# Reading a minibinder interface on a UPF0102 protein

The target is the UPF0102 protein SAMN06295998_103262 from Rhodobacterales.

Target sequence: MTGEVSYLAGEAAEKSVARDYERRGYRVARARWRGAGGEIDLILERDGMVVFVEVKKSRSFTRAAMRISAAQQQRIFDAAETYLGSCPNGAMTDCRVDVALVDAFGRIEVIENAFGR

Starting minibinder, 94 residues: SLEKNIAVHFLRKALRKKGKEKKEAAKDAHQFLIKLVQQGEPGLLEYLQENLSKKQVISYIKGAMEEAKKSLKGKEREEALKKLEKMLKEVERS

Predicted starting complex, target first:
């Protein structure tokens, strides 16, 4: 598969995940937002809570989960901190980081607060 | 942390589901535990014990051992089974 096909598949997966969160009452604040340290796939908001989402697509949920690295985790945290600095409540903003896994059939498995807490 | 959280997520999904979905989620959970064991994930057993009952932890390890027998071969299989067996013995003693 070429890089163009991979890019398009990733964008479609991100849009599908965004719709899933919107059905749950979230609003998409940003997509593919670049902060210090890296890019965040989706930033969602609901009732003052900010949710940062990393989207991973593969043939299966297990394969998608294997694509998440410690370096990516750190970059997401660094970028999230940058975003929170621009929020009215800054570091006191209620937030979490989720991982959304997407399989070959477009099924979505959301792991809330995926990096612990 | 992340990897451990994902492993427990799929195990809990397997406990909730029936039929084909249960089998698929269980396979995902077992394969993920094998991966974590192969990586030498620190604090893995402690995390499982904090999030699952003793019976669930034992069943999870045994299921992963069966999956390893089917999906791995040679030295890789032998090493994974040895690590899983060590974990199983430690849980059974506690």
């Amino acid at each position: 598969m070429t890089g163009e096909v991979s890019y398009l598949a990733g964008e479609a997966a991100e849009k599908s995940v965004a719709r899933d969160y919107e059905r749950r009452g979230y609003r998409v604040a940003r997509a593919r937002w670049r902060g210090a340290g890296g890019e965040i796939d989706l930033i969602l908001e609901r009732d003052g809570m900010v949710v940062f989402v990393e989207v991973k697509k593969s043939r299966s949920f297990t394969r998608a989960a294997m694509r998440i690295s410690a370096a990516q985790q750190q970059r997401i945290f660094d970028a999230a901190e940058t975003y929170l600095g621009s929020c009215p409540n800054g570091a006191m903003t209620d937030c979490r980081v989720d991982v959304a896994l997407v399989d070959a059939f477009g099924r979505i498995e959301v792991i809330e607060n995926a990096f612990g807490r | 942390s992340l990897e451990k959280n994902i492993a427990v997520h799929f195990l809990r999904k397997a406990l909730r589901k029936k039929g084909k979905e249960k089998k698929e989620a269980a396979k995902d959970a077992h394969q993920f535990l094998i991966k974590l064991v192969q990586q030498g994930e620190p604090g893995l057993l402690e995390y499982l014990q904090e999030n699952l009952s003793k019976k669930q932890v034992i069943s999870y390890i045994k299921g992963a051992m069966e999956e390893a027998k089917k999906s791995l071969k040679g030295k890789e299989r032998e090493e994974a089974l040895k690590k899983l067996e060590k974990m199983l013995k430690e849980v059974e003693r506690s």

The target site spans helices (F61, T62, A65, M66, Q73), strands (L101, R107, E109, V110, I111) and loops (I68, N113 to G116). Every structure here is a model, and computation alone decides whether a mutation counts as helping binding, harming it or leaving it unchanged.

Each candidate is made from and compared with the baseline, the best design so far. All mutations are in the binder. The binder residues discussed are numbered below 40, and the target residues above 60.

## 1. E3R

Problem: What happens when E3R reverses a charge early in binder helix 1?

Solution: The candidate scores above the start and becomes the baseline. The start cannot be placed reliably on the target, whereas R3 now hydrogen-bonds to the target backbone at M66 and I68. Arginine can donate to backbone carbonyls and glutamate cannot, which may help settle the pose.

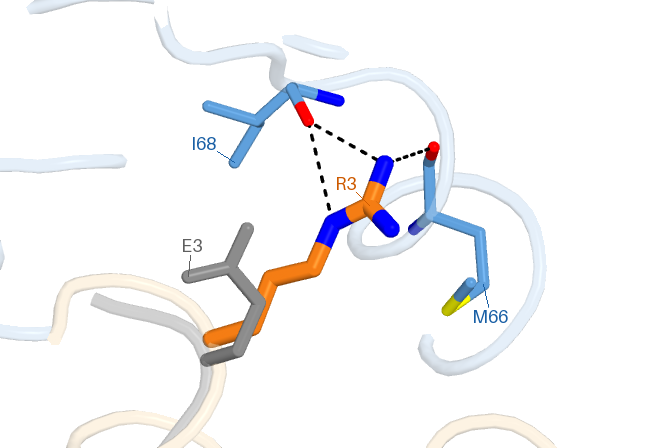
E3R near target M66 and I68, with the old side chain gray, the new one orange and target residues blue. Only one of the repeated predictions is pictured each time, with dashes for its possible hydrogen bonds; only those that persist from model to model count as bonds in the text.

## 2. K35Y

Problem: How does K35Y, in helix 2, fare?

Solution: It scores far above the baseline and is carried forward. Both side chains rest against target M66, but an aromatic ring probably suits methionine better than a flexible cation does. Binder F10 and D28 gain contacts with target T62, while R3 loses its backbone bonds and N5 its bond to N113.

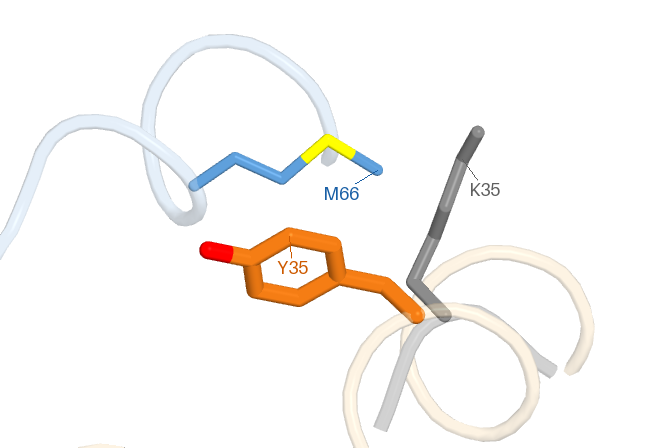
K35Y beside target M66.

## 3. D28T

Problem: What follows from D28T in helix 2?

Solution: This candidate scores below the baseline, so D28 stays. Aspartate hydrogen-bonds to target T62 through both backbone and side chain, while threonine only grazes F61 and T62. Binder F10 and F32 also leave T62, and a new bond to it from Q31 apparently cannot compensate.

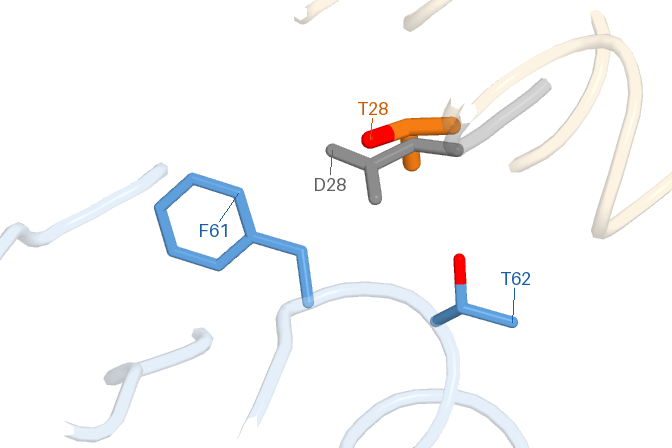
D28T with target F61 and T62.

## 4. F10A/K13R

Problem: How does helix 1 respond to F10A/K13R?

Solution: The pair scores far below the baseline. Binder F10 nestles among target F61, T62, A65 and L101, and K13 forms a salt bridge with E109; after mutation, no reliable pose remains. Losing the large ring is a plausible cause, since arginine keeps the charge, but neither mutation is tested alone.

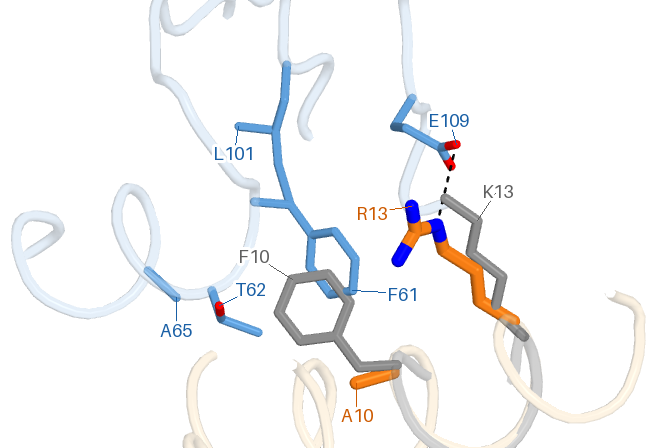
F10A/K13R with target F61, T62, A65, L101 and E109.

## 5. Y35R

Problem: What does Y35R do?

Solution: It scores below the baseline, and tyrosine stays. Arginine still lies against target M66 but brings a positive charge near target R63, suggesting repulsion. Binder D28 also loses its side-chain bond to T62.

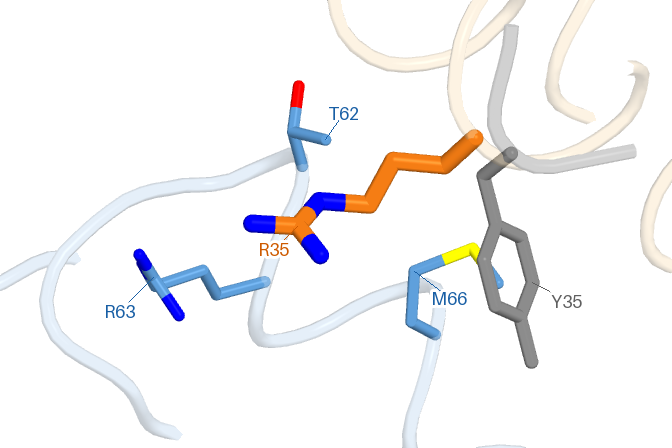
Y35R near target T62, R63 and M66.

## 6. H9R

Problem: Where does H9R, in helix 1, place the design?

Solution: The design scores below the baseline. H9 hydrogen-bonds to target E109 and fits against E109 and I111. Arginine keeps the I111 contact but bonds to the E112 backbone instead, and binder N5 loses its bond to A114. Despite its complementary charge, arginine may be too long to engage E109 from here.

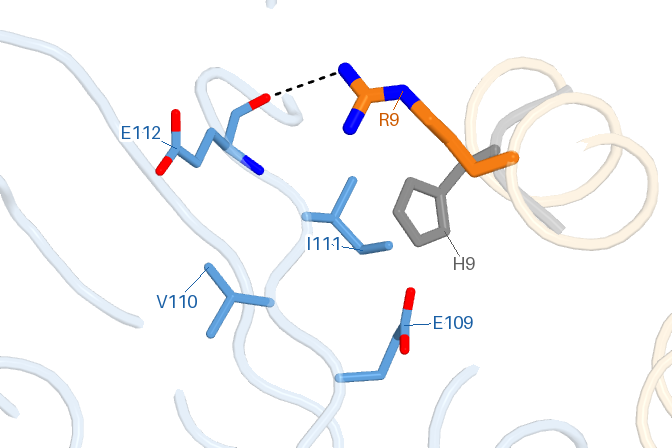
H9R along target E109, V110, I111 and E112.

## 7. R3Y/I6F

Problem: R3Y/I6F adds two rings to helix 1. What is the result?

Solution: The candidate scores far below the baseline. Y3 bonds to the target backbone at M66 and I68, where R3 only brushes I68. F6 adds I68 and V99 to isoleucine's contacts with A65 and I111. However, binder F10 loses T62 and A65, and L2 loses A114, so the added bulk may disturb existing packing.

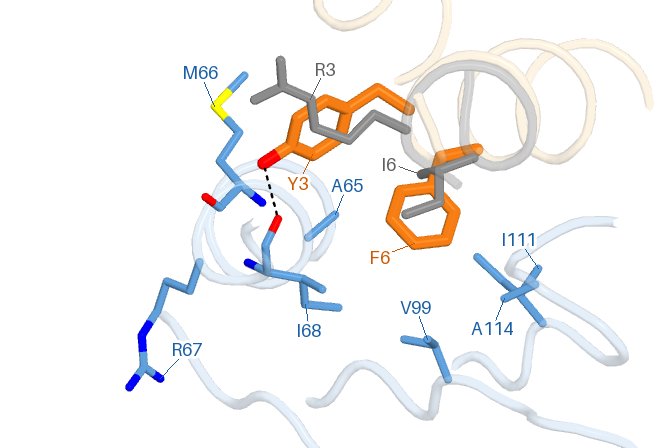
R3Y/I6F among target residues including A65, M66, I68, V99 and I111.

## 8. L2S/Q31E

Problem: How does L2S/Q31E, one mutation in each interface helix, compare?

Solution: Scoring above the baseline, it joins E3R/K35Y. L2 lies against target I68, A114 and F115; serine keeps F115 and hydrogen-bonds to Q73. Position 31 touches T62 before and after, and binder N5 regains its bond to the N113 backbone. This comparison alone cannot divide the credit.

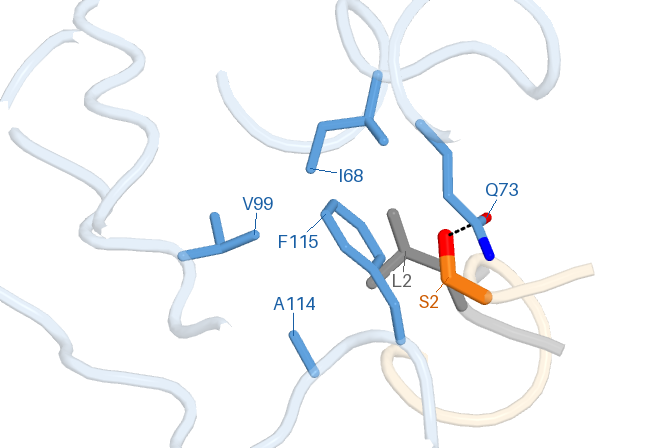
L2S with target I68, Q73, V99, A114 and F115.

## 9. I6V/F32I

Problem: What comes of shrinking two hydrophobic side chains with I6V/F32I?

Solution: The result scores far below the baseline. V6 keeps target I111 and gains A65, while I32 keeps T62 and M66 but loses A65. Binder F10 loses T62 and A65, and S2 its Q73 bond. Together, the smaller residues probably fill the interface less well.

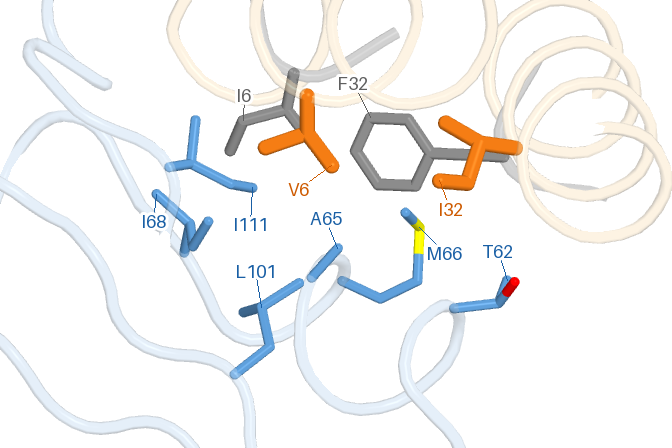
I6V/F32I with target T62, A65, M66, I68, L101 and I111.

## 10. R16K/E31N

Problem: What is the effect of R16K/E31N?

Solution: It scores below the baseline. Neither residue at position 16 touches the target consistently, and N31 meets target T62 as E31 does. The pair removes a negative charge, but the contacts do not explain the drop.

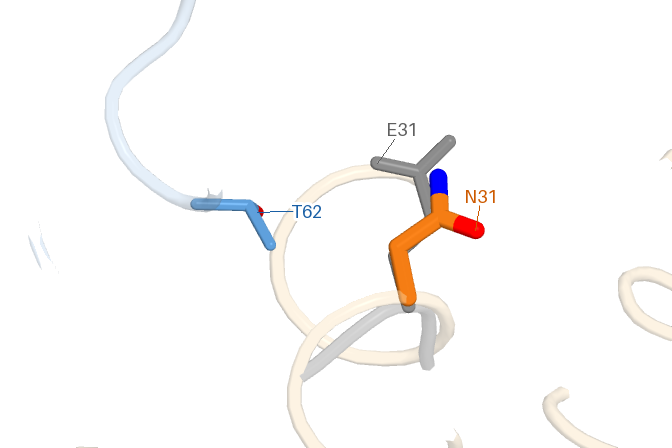
E31N beside target T62.

## 11. D28E/Y35K

Problem: How does helix 2 take D28E/Y35K?

Solution: This pair scores below the baseline. The longer E28 leans on target F61 and gives up both hydrogen bonds to T62. K35 still touches M66, though without a ring. Either change could contribute.

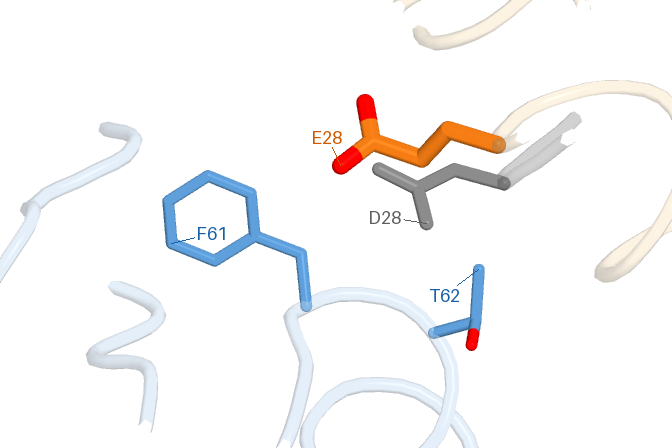
D28E with target F61 and T62.

## 12. H9L

Problem: What happens when H9L makes this position nonpolar?

Solution: The candidate scores far below the baseline. Leucine retains target I111 but loses both the packing and the hydrogen bond with E109, and binder N5 loses its N113 bond. A new salt bridge from binder K17 to E109 seems a poor substitute for histidine's close polar fit.

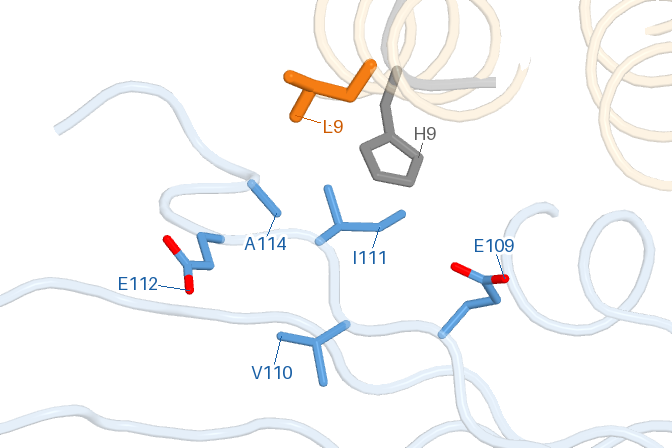
H9L with target E109, V110, I111, E112 and A114.

## 13. S2Q/H9R

Problem: Where does S2Q/H9R land?

Solution: It scores far below the baseline. Q2 preserves serine's contacts with target Q73 and F115, while R9 again trades E109 for the E112 backbone. Binder N5 loses both its bonds to the target backbone, and D28 its side-chain bond to T62. H9R is unfavorable alone in candidate 6, but S2Q may add to the cost.

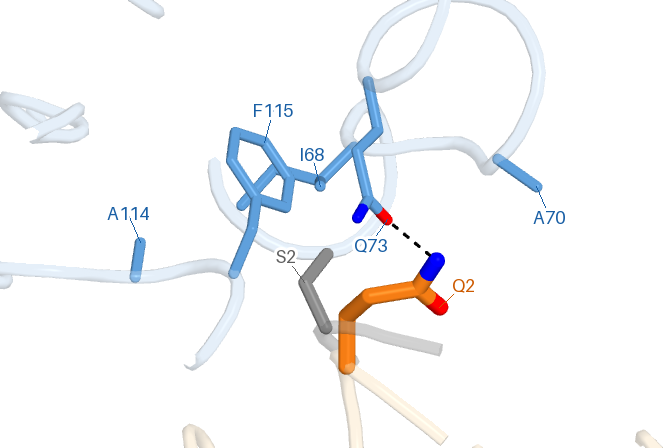
S2Q near target I68, A70, Q73, A114 and F115.

## 14. Y35F

Problem: Y35F removes a hydroxyl group. How does it compare?

Solution: It scores about level with the baseline, which keeps Y35. Both rings sit against target M66, suggesting that the aromatic surface matters more than the hydroxyl.

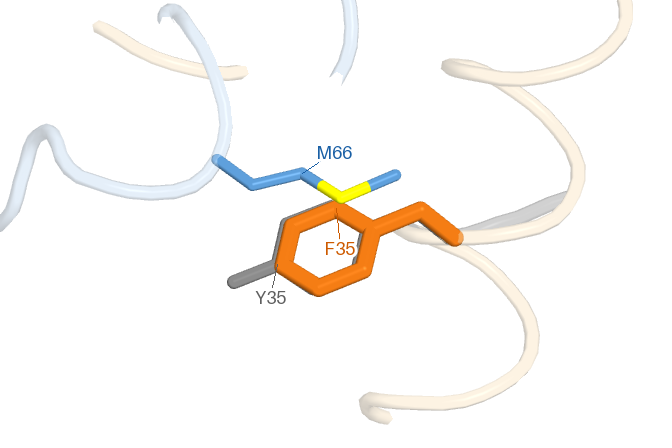
Y35F beside target M66.

## 15. E24R/Y35Q

Problem: What follows from E24R/Y35Q in helix 2?

Solution: The design scores below the baseline. E24 forms a salt bridge with target R107, whereas R24 sets like charges side by side. Q35 keeps the M66 contact without an aromatic face. Binder S2 loses its Q73 bond, and F10 and D28 each lose a T62 contact. Both mutations are plausible causes.

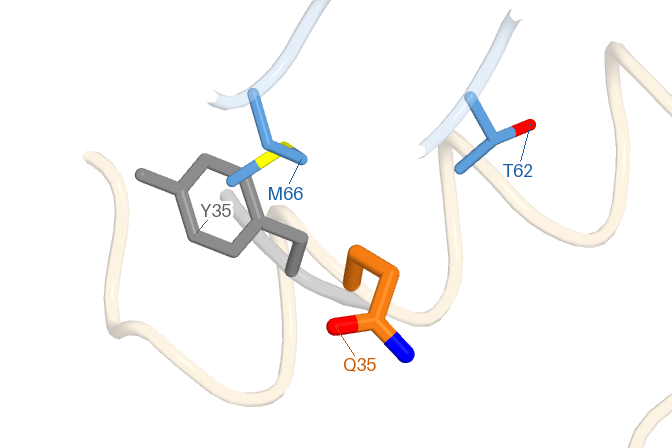
Y35Q with target T62 and M66.

## 16. S2L

Problem: What does restoring leucine with S2L do?

Solution: The candidate roughly ties the baseline, and S2 stays. Leucine replaces the hydrogen bond to target Q73 with packing across I68, Q73 and A114, while keeping F115. Because undoing L2S changes little, the gain in candidate 8 probably comes from Q31E, although its contacts do not show why.

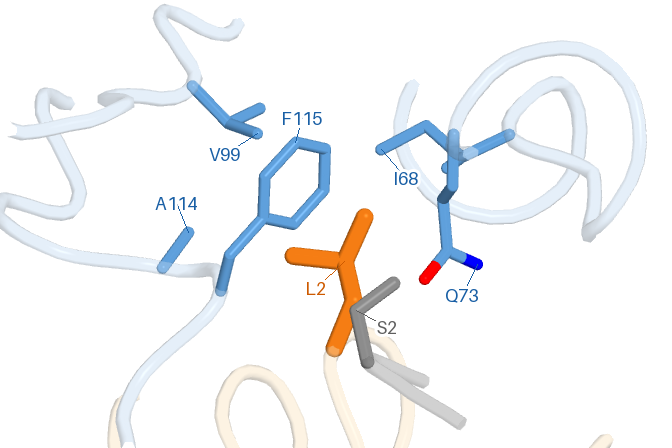
S2L among target I68, Q73, V99, A114 and F115.

## 17. H9R/D28T

Problem: How does the combination H9R/D28T behave?

Solution: It scores far below the baseline. R9 leaves target E109 for the E112 backbone, and T28 forfeits both T62 bonds. Each mutation is unfavorable alone on an earlier baseline, and the costs appear to accumulate despite new hydrogen bonds from binder K13 and E31.

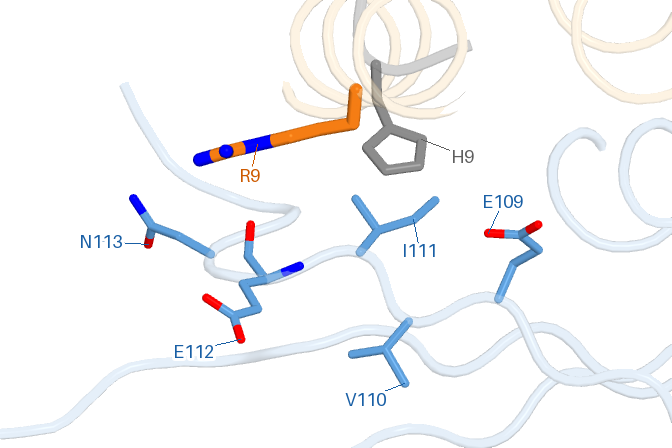
H9R along target E109 through N113.

## 18. K13H

Problem: What is the outcome of K13H in helix 1?

Solution: Histidine scores below the baseline's lysine. It still touches target E109, but a hydrogen bond replaces the salt bridge. Histidine is mostly uncharged near neutral pH, so weaker charge attraction is a likely reason.

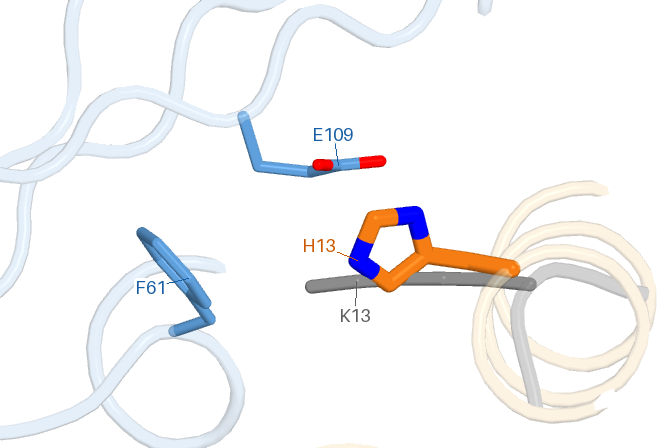
K13H with target F61 and E109.

## 19. N5I/F32Y

Problem: How does N5I/F32Y fare?

Solution: The pair scores above the baseline and is kept. I5 packs against target A114 in place of asparagine's hydrogen bonds to the N113 and A114 backbone. Y32 retains phenylalanine's contacts with T62, A65 and M66. Nonpolar packing on the loop may help, but neither mutation is isolated.

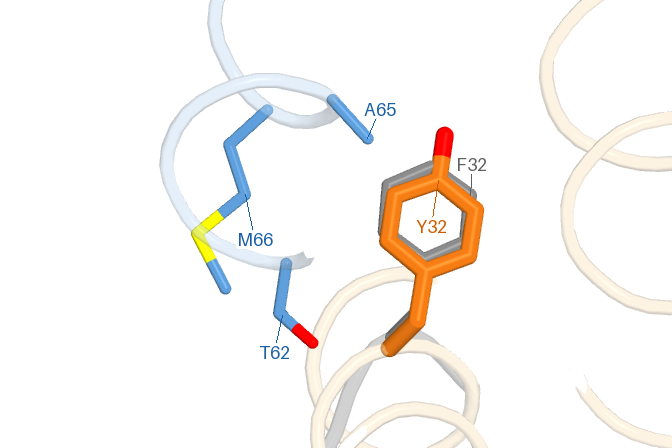
F32Y with target T62, A65 and M66.

## What the predictions favor

Candidate 19 is the best design overall. It carries L2S/E3R/N5I/Q31E/F32Y/K35Y, scores far above the start and has a confidently predicted interface.

Final sequence: SSRKIIAVHFLRKALRKKGKEKKEAAKDAHEYLIYLVQQGEPGLLEYLQENLSKKQVISYIKGAMEEAKKSLKGKEREEALKKLEKMLKEVERS

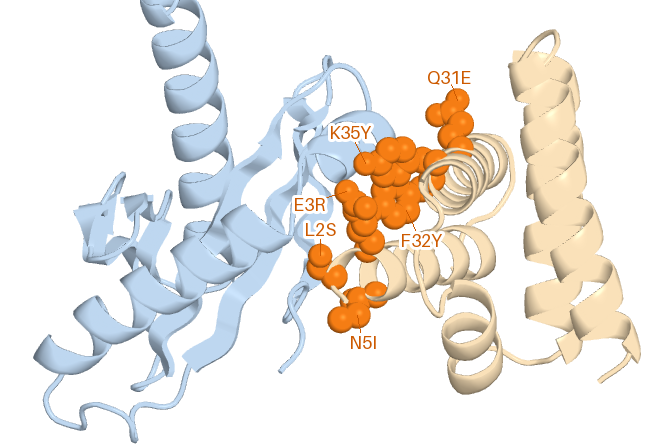
The whole final complex, with the target pale blue, the binder pale orange and side chains that differ from the start as orange spheres.

The predictions favor aromatic side chains against the target's helical patch. Binder F10 covers target F61, T62, A65 and L101, Y32 covers T62, A65 and M66, and position 35 meets M66. Y35 also bonds to the M66 backbone in the final model, although phenylalanine does about as well on the preceding baseline.

Around these rings, the models prefer closely matched polar partners: histidine at 9 and lysine at 13 for target E109, and aspartate at 28 for T62, where only the backbone bond remains in the final model. Glutamate at 24 complements target R107, though it is changed only in a pair. R3 and probably E31 are favored too, without holding steady contacts in the final complex.

Isoleucines at binder positions 5 and 6 supply packing against target A114 and I111, and position 2 accepts serine or leucine beside F115.

For predicted binding, avoid arginine or leucine at 9, threonine at 28, histidine at 13, and positive charges facing target R63 or R107. The paired mutations also caution against shrinking the rings at 10 and 32 or resizing position 6, even when the new side chain touches more of the target.